# A Minibinder Against a LysR Family Regulator

The starting design is a 63-residue, three-helix minibinder that lays its first helix against a LysR family transcriptional regulator from Burkholderiaceae. All structures and outcomes here come from computation, not experiment.

Target sequence: MNTETQTATDFEFFILLAKLRSLSGAARALDLSPPAATKRLGVIEQRLGVRLVNRTTRSVSLTPEGEIYLRYASQIVGQVREMEEELSGGKGDPQGLLRINATLGFGRTTIAPLVSEFAKRYPSVEVQFEVTDRPVDLVEGAFDMAIRFGELPDSRLSARRIMSNRRFLCASPKYLEKYGSPERVEDLAAHRCIIHRQNDDAYGVWRYIVNDHIETIKVKGALSSNDGDIVLRWALEGHGVLIRSEWDLAKYLQSGRLNLVLPNTVLPSADLYVYYPRQKNQTARARAFIDFLVNRFQAPFTPVDAGIEPRERRKRSSRS

Starting design: MTAREQFELRARILRFILMQLYLENGKDDPELRELLKEFRKLLKSFENFGDFFSSSFLRFFLS

The two are predicted to dock like this:
Amino acid sequence: MNTETQTATDFEFFILLAKLRSLSGAARALDLSPPAATKRLGVIEQRLGVRLVNRTTRSVSLTPEGEIYLRYASQIVGQVREMEEELSGGKGDPQGLLRINATLGFGRTTIAPLVSEFAKRYPSVEVQFEVTDRPVDLVEGAFDMAIRFGELPDSRLSARRIMSNRRFLCASPKYLEKYGSPERVEDLAAHRCIIHRQNDDAYGVWRYIVNDHIETIKVKGALSSNDGDIVLRWALEGHGVLIRSEWDLAKYLQSGRLNLVLPNTVLPSADLYVYYPRQKNQTARARAFIDFLVNRFQAPFTPVDAGIEPRERRKRSSRS
Amino acid sequence: MTAREQFELRARILRFILMQLYLENGKDDPELRELLKEFRKLLKSFENFGDFFSSSFLRFFLS
Repeated sequence: MNTETQTATDFEFFILLAKLRSLSGAARALDLSPPAATKRLGVIEQRLGVRLVNRTTRSVSLTPEGEIYLRYASQIVGQVREMEEELSGGKGDPQGLLRINATLGFGRTTIAPLVSEFAKRYPSVEVQFEVTDRPVDLVEGAFDMAIRFGELPDSRLSARRIMSNRRFLCASPKYLEKYGSPERVEDLAAHRCIIHRQNDDAYGVWRYIVNDHIETIKVKGALSSNDGDIVLRWALEGHGVLIRSEWDLAKYLQSGRLNLVLPNTVLPSADLYVYYPRQKNQTARARAFIDFLVNRFQAPFTPVDAGIEPRERRKRSSRS
Repeated sequence: MTAREQFELRARILRFILMQLYLENGKDDPELRELLKEFRKLLKSFENFGDFFSSSFLRFFLS
């Protein structure tokens, strides 16, 4: 074989050696004798004219040159695997590393249990699940997808809507009994507002829609957090008025622990999307996860019988 | 809010709660089953307002 084939194999050897921090460990994993693994490392170092590994009596550590080699070797091997997945169109069985980002609260409460179920169904997939309060750069962060509420204007990404979701102003009965309910949007400037700090929003600037145009109002309050569950707890305790998604509000609106504020005021919607890199064929593991999400969010309970379904049975009875 | 808008909001709220219970606990969850009975009763009572059913209500269930 030529030098190029041997170089690719050398990348994989070195990645394993660095992961295990042991020449004998790498040798066992590759079914090589310890002397053969030592010789293989030496051949790589001689070809490059540098030392990649420092040795001690007990372990292997990387030189600065070794760190450079590892970084590029990992990148190149990863790119080769990604290319092969793209060429296959993702038709193989789901396997390999799947890196998923989601928002803090929704990620913790809703997506994490679904990841757990998915992992049981696809044991050959390793899931790295990260929750964040800010949009991640999927390209720079090497995420396969991000699951988030709201639109993310990034031309490098494709999006699939999972679920419609609106946002509402709300406050607890305790707050409203003490301070009254705003009657107009302008009244919010005189209310105590709980601010969910999100990376792409100006602090204390709330947006609403008038005749298809975005309007803003500056609000203030003593409490803010980057965590949606924290701000929701403060609203439940009566600290102020909060904007929240109807997904998070639903059970509190049903129980009366939160009431709508300015219910006729339309806020920009925040539908649930999965975002993923544009112009890549999805891997089998990524496609399997997205399909799994969509199926789980297409709740199995049926819509209303009264006229929602197409009428294939209108003539069931002449009396109707 | 009109009576129609209040009904549609209540139906949306119940649908989200049903979906959350299903996602968290599965289709056999006792709370899910009980709430589904309440949801069906709500929808049957709305049938008595046939001229009040709107395309907005249908869009809610199709979205």

Along that helix, binder R12 forms a salt bridge with target E246, close to the like-charged target R166. Binder I13 and I17 rest against the target helix bearing A250 and Q254. Binder F16, M19, Q20 and L23 surround target W247, with Q20 hydrogen bonding to its backbone, while binder Y22 lies against target R296 and P300.

Each variant makes several replacements in the binder and is compared with the baseline, the best design so far.

## 1. E5D, F16L, I17M, Q20M

With these replacements, the predicted complex stays about as stable as before. The smaller L16 loses target M163, and M20 cannot form glutamine's hydrogen bond to target W247. M17 keeps isoleucine's partners, and D5 makes no lasting contact. A new hydrogen bond from binder R12 to target S164 may offset the losses. The baseline stays.

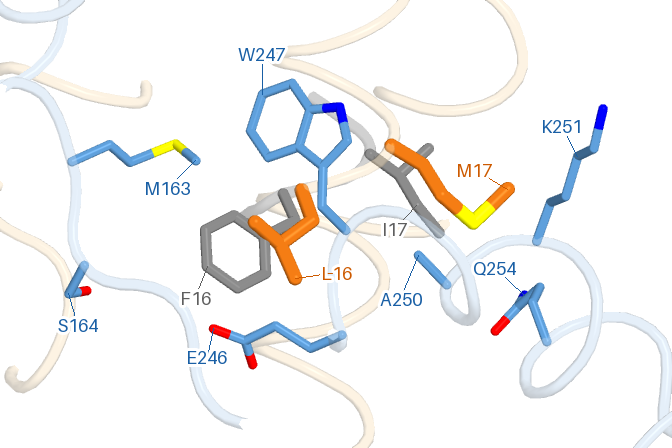
F16L and I17M near target M163, W247 and A250, with old side chains gray, new ones orange and target residues blue. In every panel, a dashed line is a polar contact in that particular model; some don't hold up in repeat predictions, and the text doesn't count them.

## 2. I17V, L36K, F61V

This variant is predicted to bind about as tightly as the baseline, which is retained. The shorter V17 still covers target A250 and K251 but no longer reaches Q254. Positions 36 and 61 lack steady contacts before and after, while a shifted pose brings binder L9 onto target F168.

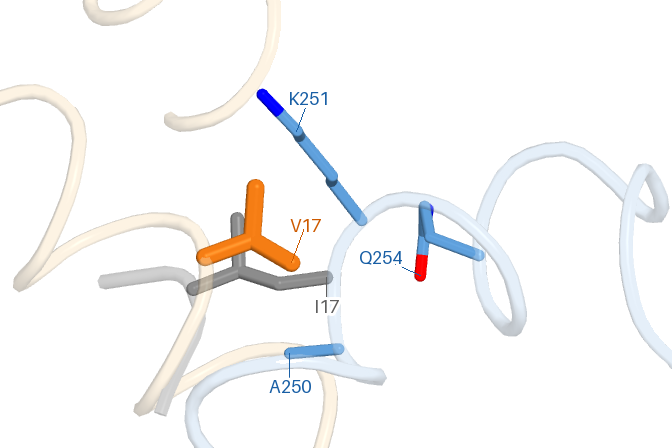
I17V beside target A250, K251 and Q254.

## 3. I13D, L35H, F61Y

Predicted affinity turns out far lower, and the variant is dropped. The binder can no longer be placed reliably. I13 had covered target A250, L253 and Q254, where burying a charged aspartate is plausibly costly. L35 only grazed the target and F61 had no steady contact, making them less likely causes.

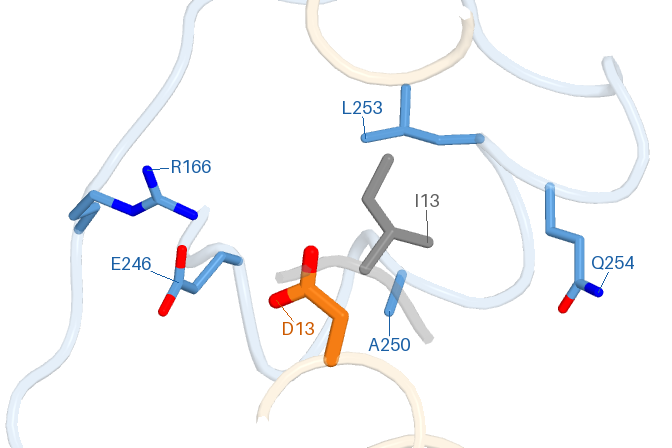
I13D near target A250, L253 and Q254.

## 4. R12Y, Y22F, L43Y

These replacements leave a much weaker predicted binder with no dependable pose, so the baseline stands. Tyrosine cannot reproduce the R12 salt bridge to target E246, a likely cause. However, Y22F also removes a hydroxyl near target R296 and P300, and L43Y alters helix 2 away from the interface.

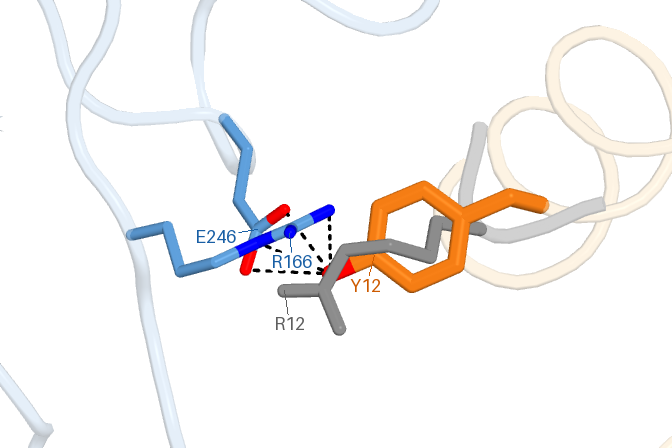
R12Y beside target R166 and E246.

## 5. L14F, R15W, Q20K, F61M

The modelled complex holds about as well as before, and nothing is carried forward. K20, also a hydrogen bond donor, preserves the bond to the backbone of target W247. Positions 14 and 15 only brush the target with either side chain, and 61 stays clear. As the pose shifts, binder M1 gains a backbone hydrogen bond to target N264, while binder L23 leaves target W247.

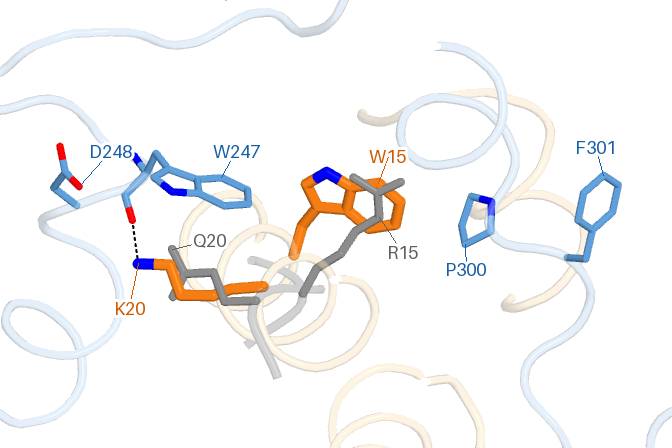
Q20K and R15W near target W247, P300 and F301.

## 6. R12L, I13L, Q20M, F53M

This variant is expected to bind far less tightly than the baseline and is discarded. No reliable pose emerges. Leucine at 12 removes the charge facing target E246, while leucine at 13 changes the branching against target A250. Either could matter. Q20M was tolerated in variant 1, and F53 had no steady contact.

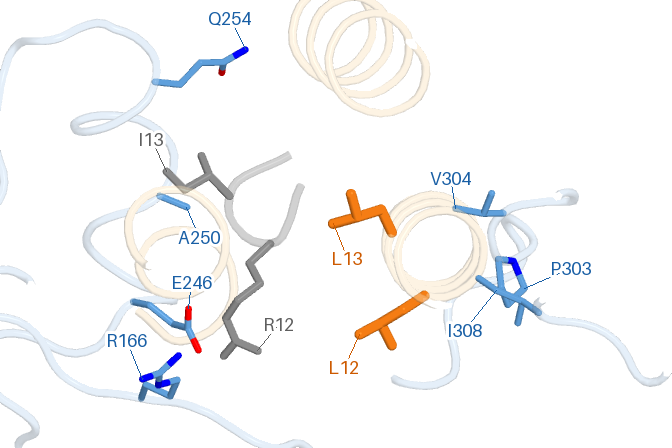
R12L and I13L, laid onto the baseline's pose, near target R166, E246 and A250.

## 7. R12H, R15S, M19E

Computed affinity turns out much lower, leaving the baseline in place. The binder's position is uncertain, but the old contacts suggest two causes. Histidine is short and mostly neutral, a poor substitute for arginine opposite target E246. Glutamate brings charge where M19 met the aromatic target residues W247 and F297. R15 had only skimmed target F301.

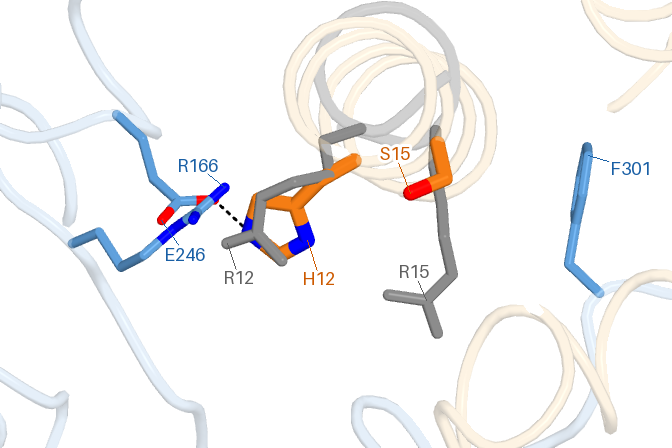
R12H and R15S near target R166, E246 and F301.

## 8. L18F, L35F, L43P

These replacements leave an equally good predicted binder and are not kept. F18 reaches target F301, where leucine had no steady contact. F35 loses a faint touch on target Q254, and P43 remains outside the interface. The pose moves and binder L23 leaves target W247, perhaps cancelling the added aromatic packing.

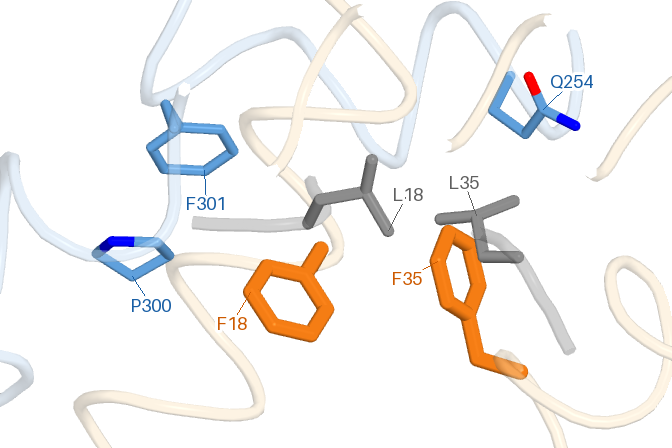
L18F and L35F near target Q254, P300 and F301.

## 9. M19I, L23S, L36F, L43Y

The predicted complex stays about as strong, and the baseline is unchanged. In a shifted pose, I19 keeps target W247 and F297 and adds F301, which F36 also reaches. The small S23 trades target W247, R296 and F297 for T110, so gains and losses may balance. Y43 makes no steady contact, and its tolerance here points away from it in variant 4.

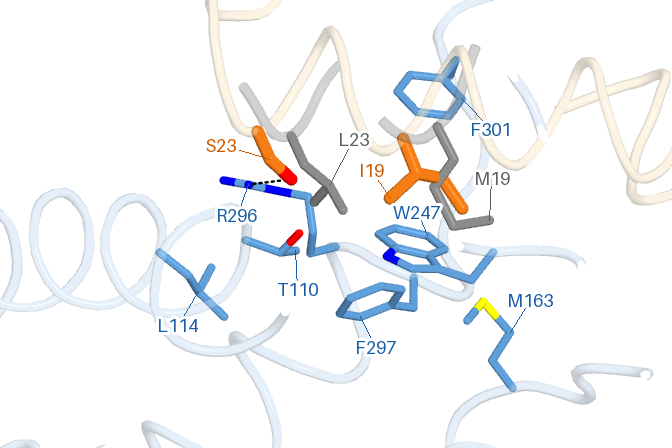
M19I and L23S near target T110, W247, F297 and F301.

## 10. I17M, L18I, S56R

This variant is predicted to bind more tightly, and it becomes the baseline. M17 covers target A250, K251 and Q254 just as isoleucine did, and I18 has no steady contact. R56, on helix 3, newly reaches target T302, while binder Y22 loses target P300. These modest changes do not clearly explain the gain.

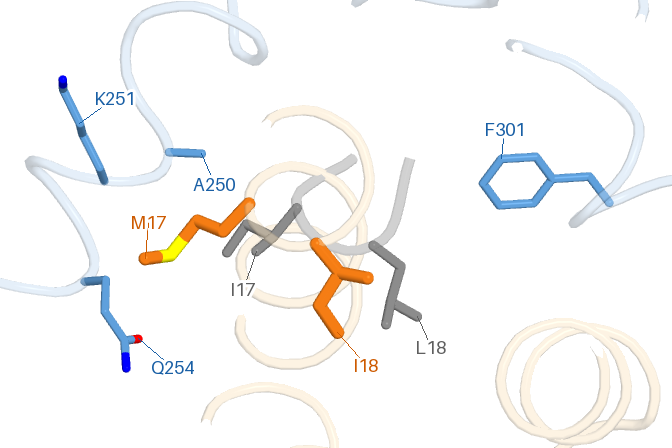
I17M and L18I near target A250, K251, Q254 and F301.

## 11. R4E, L23I, R59S, F61K

Predicted affinity turns out higher, and all four replacements join the baseline. I23 keeps target T110 and F297 but exchanges W247 and R296 for L114, a natural hydrophobic partner. K61 gives up phenylalanine's packing on target P300, and positions 4 and 59 make no steady contact. In the shifted pose, binder R12 gains hydrogen bonds to target S164, and binder M1 bonds through its backbone to target N264. The reseating may help, but no single replacement can be credited.

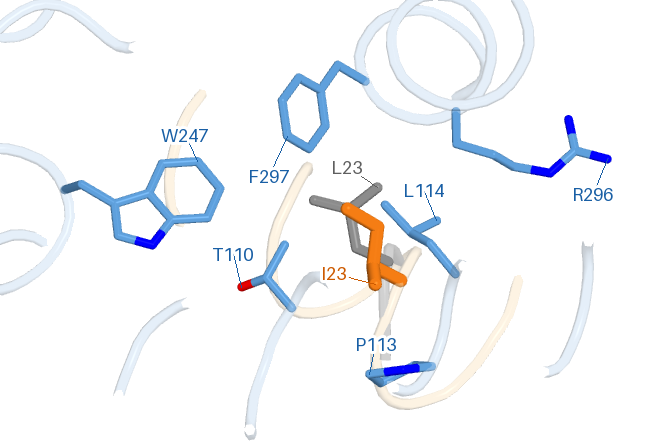
L23I among target T110, L114, W247 and F297.

## 12. M19V, F60V, S63N

These replacements leave an equally good predicted binder, so the baseline holds. With the pose shifted, V19 keeps target W247 and F301 and adds F297. V60 loses phenylalanine's packing on target F297 and Q298, and N63 loses a backbone hydrogen bond to target R160. These C-terminal contacts appear expendable, at least alongside V19.

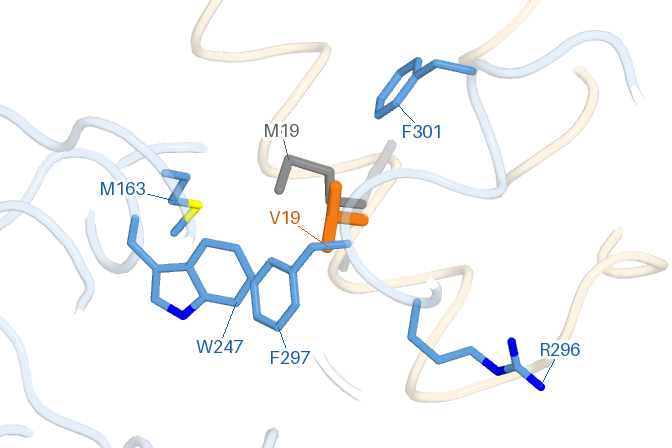
M19V among target W247, F297 and F301.

## 13. E5D, L9W, M17S, F39L

The predicted complex weakens sharply, and the variant is set aside. S17 hydrogen bonds to target Q254 but abandons methionine's packing on A250 and K251. The bulky W9 adds target L260 to F168, L39 retains target F301, and D5 loses a marginal contact. The pose shifts, detaching binder M1 from target P263 and N264. Lost hydrophobic cover at 17 and crowding at 9 are both plausible causes.

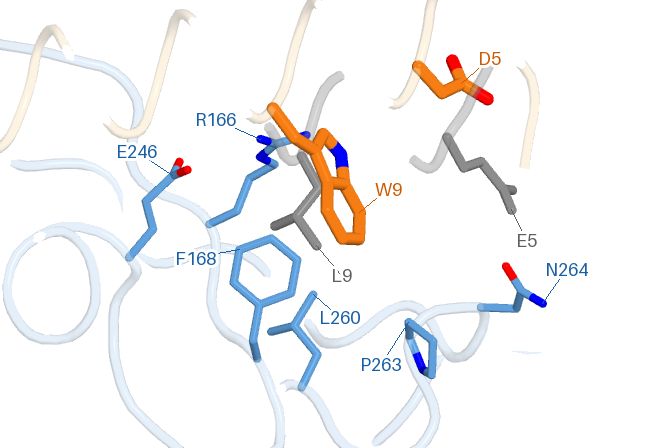
L9W and E5D near target F168, L260 and N264.

## 14. I13L, L14K, M17I, S59D

This variant is expected to bind much less tightly and is not adopted. It has no trustworthy pose. I17 restores the starting residue, L14 only grazed target Q254, and S59 had no steady contact. Suspicion falls on I13L, shared with variant 6: target A250 and L253 may favor isoleucine's shape.

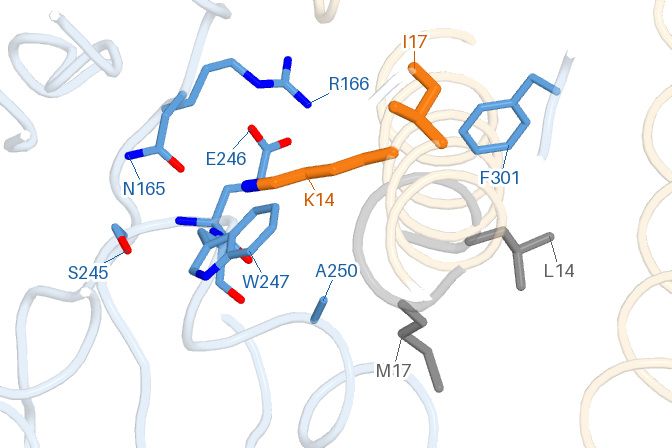
M17I and L14K, laid onto the baseline's pose, near target E246, W247 and A250.

## 15. Y22K, I23L, F57Y, F60W

Modelled affinity turns out far lower, and the baseline remains. K22 trades tyrosine's packing on target A299 for hydrogen bonds and a salt bridge to target D305. L23 swaps target T110 for R296, W60 loses target F297 and Q298, and Y57 stays clear. As the pose shifts, binder R12 loses its bond to the backbone of target S164, and binder M19 leaves target F301. The new polar contacts, probably solvent-exposed, may not repay those losses.

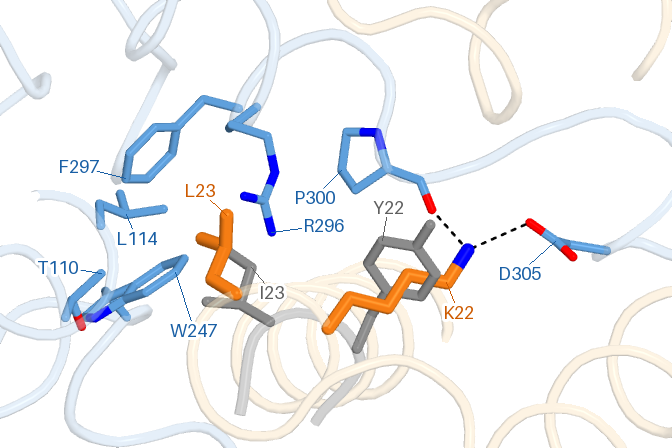
I23L and Y22K near target L114, R296, P300 and D305.

## 16. M19V, F46Y, L58G

These replacements leave an equally good predicted binder and are not carried forward. V19 again adds target F297, while positions 46 and 58 remain out of contact. A shifted pose lets binder R40 form a salt bridge with target D305, without evident benefit.

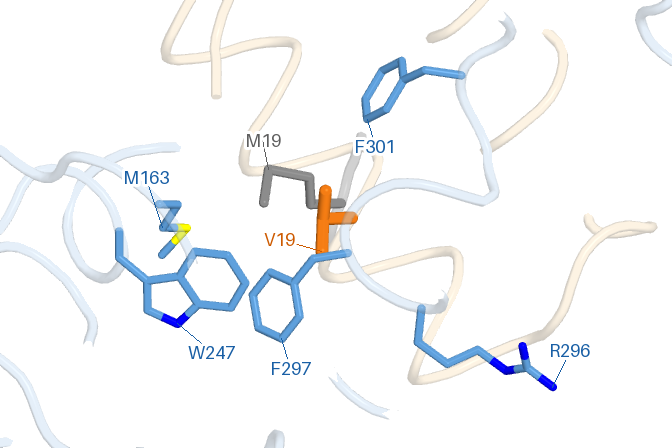
M19V beside target W247, F297 and F301.

## 17. M19V, Y22F, S59R

The computed complex stays about as stable, and the baseline is kept. V19 again meets target W247, F297 and F301, and position 59 has no steady contact. F22 keeps target A299 and P300 and adds R296, so tyrosine's hydroxyl seems unnecessary. This strengthens the case against R12Y in variant 4.

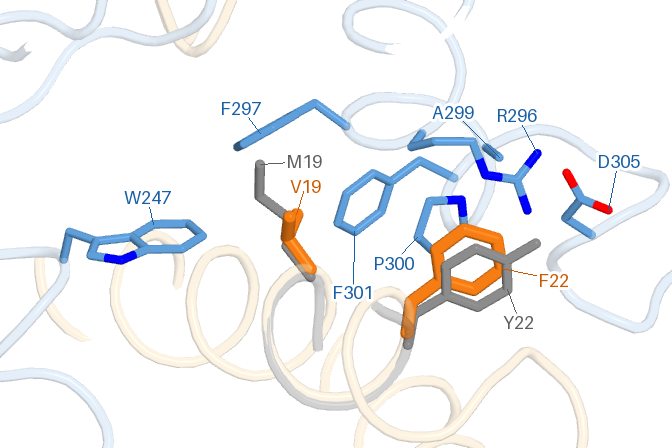
M19V and Y22F near target W247, R296, F297 and P300.

## The final design and what the target wants

The best design is variant 11, carrying R4E, I17M, L18I, L23I, S56R, R59S and F61K. It is predicted to bind far better than the start, with a confidently modelled interface.

Final design: MTAEEQFELRARILRFMIMQLYIENGKDDPELRELLKEFRKLLKSFENFGDFFSSRFLSFKLS

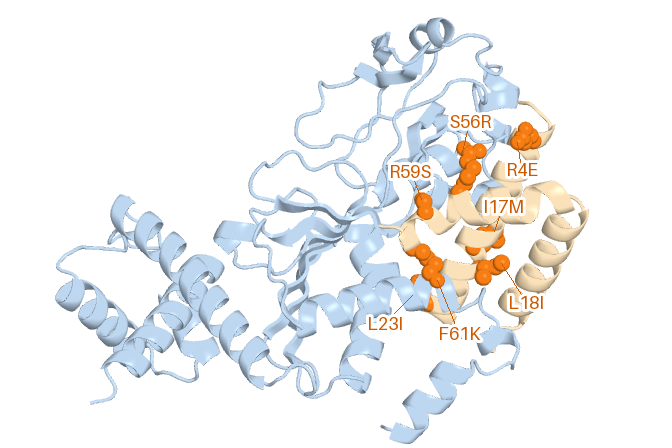
The final complex, with the target pale blue, the binder pale orange and side chains that differ from the start as orange spheres.

The predictions favor an interface carried by helix 1, with arginine at binder position 12 facing target E246 and S164, and isoleucine at 13 against target A250 and L253. Every variant altering either fares far worse, though always alongside other replacements.

Hydrophobic side chains suit binder position 17, over target A250 and K251, and position 19, against target W247 and F301. The best design also places binder F16 and Q20 on target W247, an aromatic ring at 22 on target P300, and I23 against target L114 and F297. Positions 16 and 20 tolerate some change.

The predictions discourage acidic residues at 13 or 19, serine at 17 and lysine at 22, although none is tested alone. Extra polar contacts around the edge do not appear to make up for disturbed hydrophobic packing.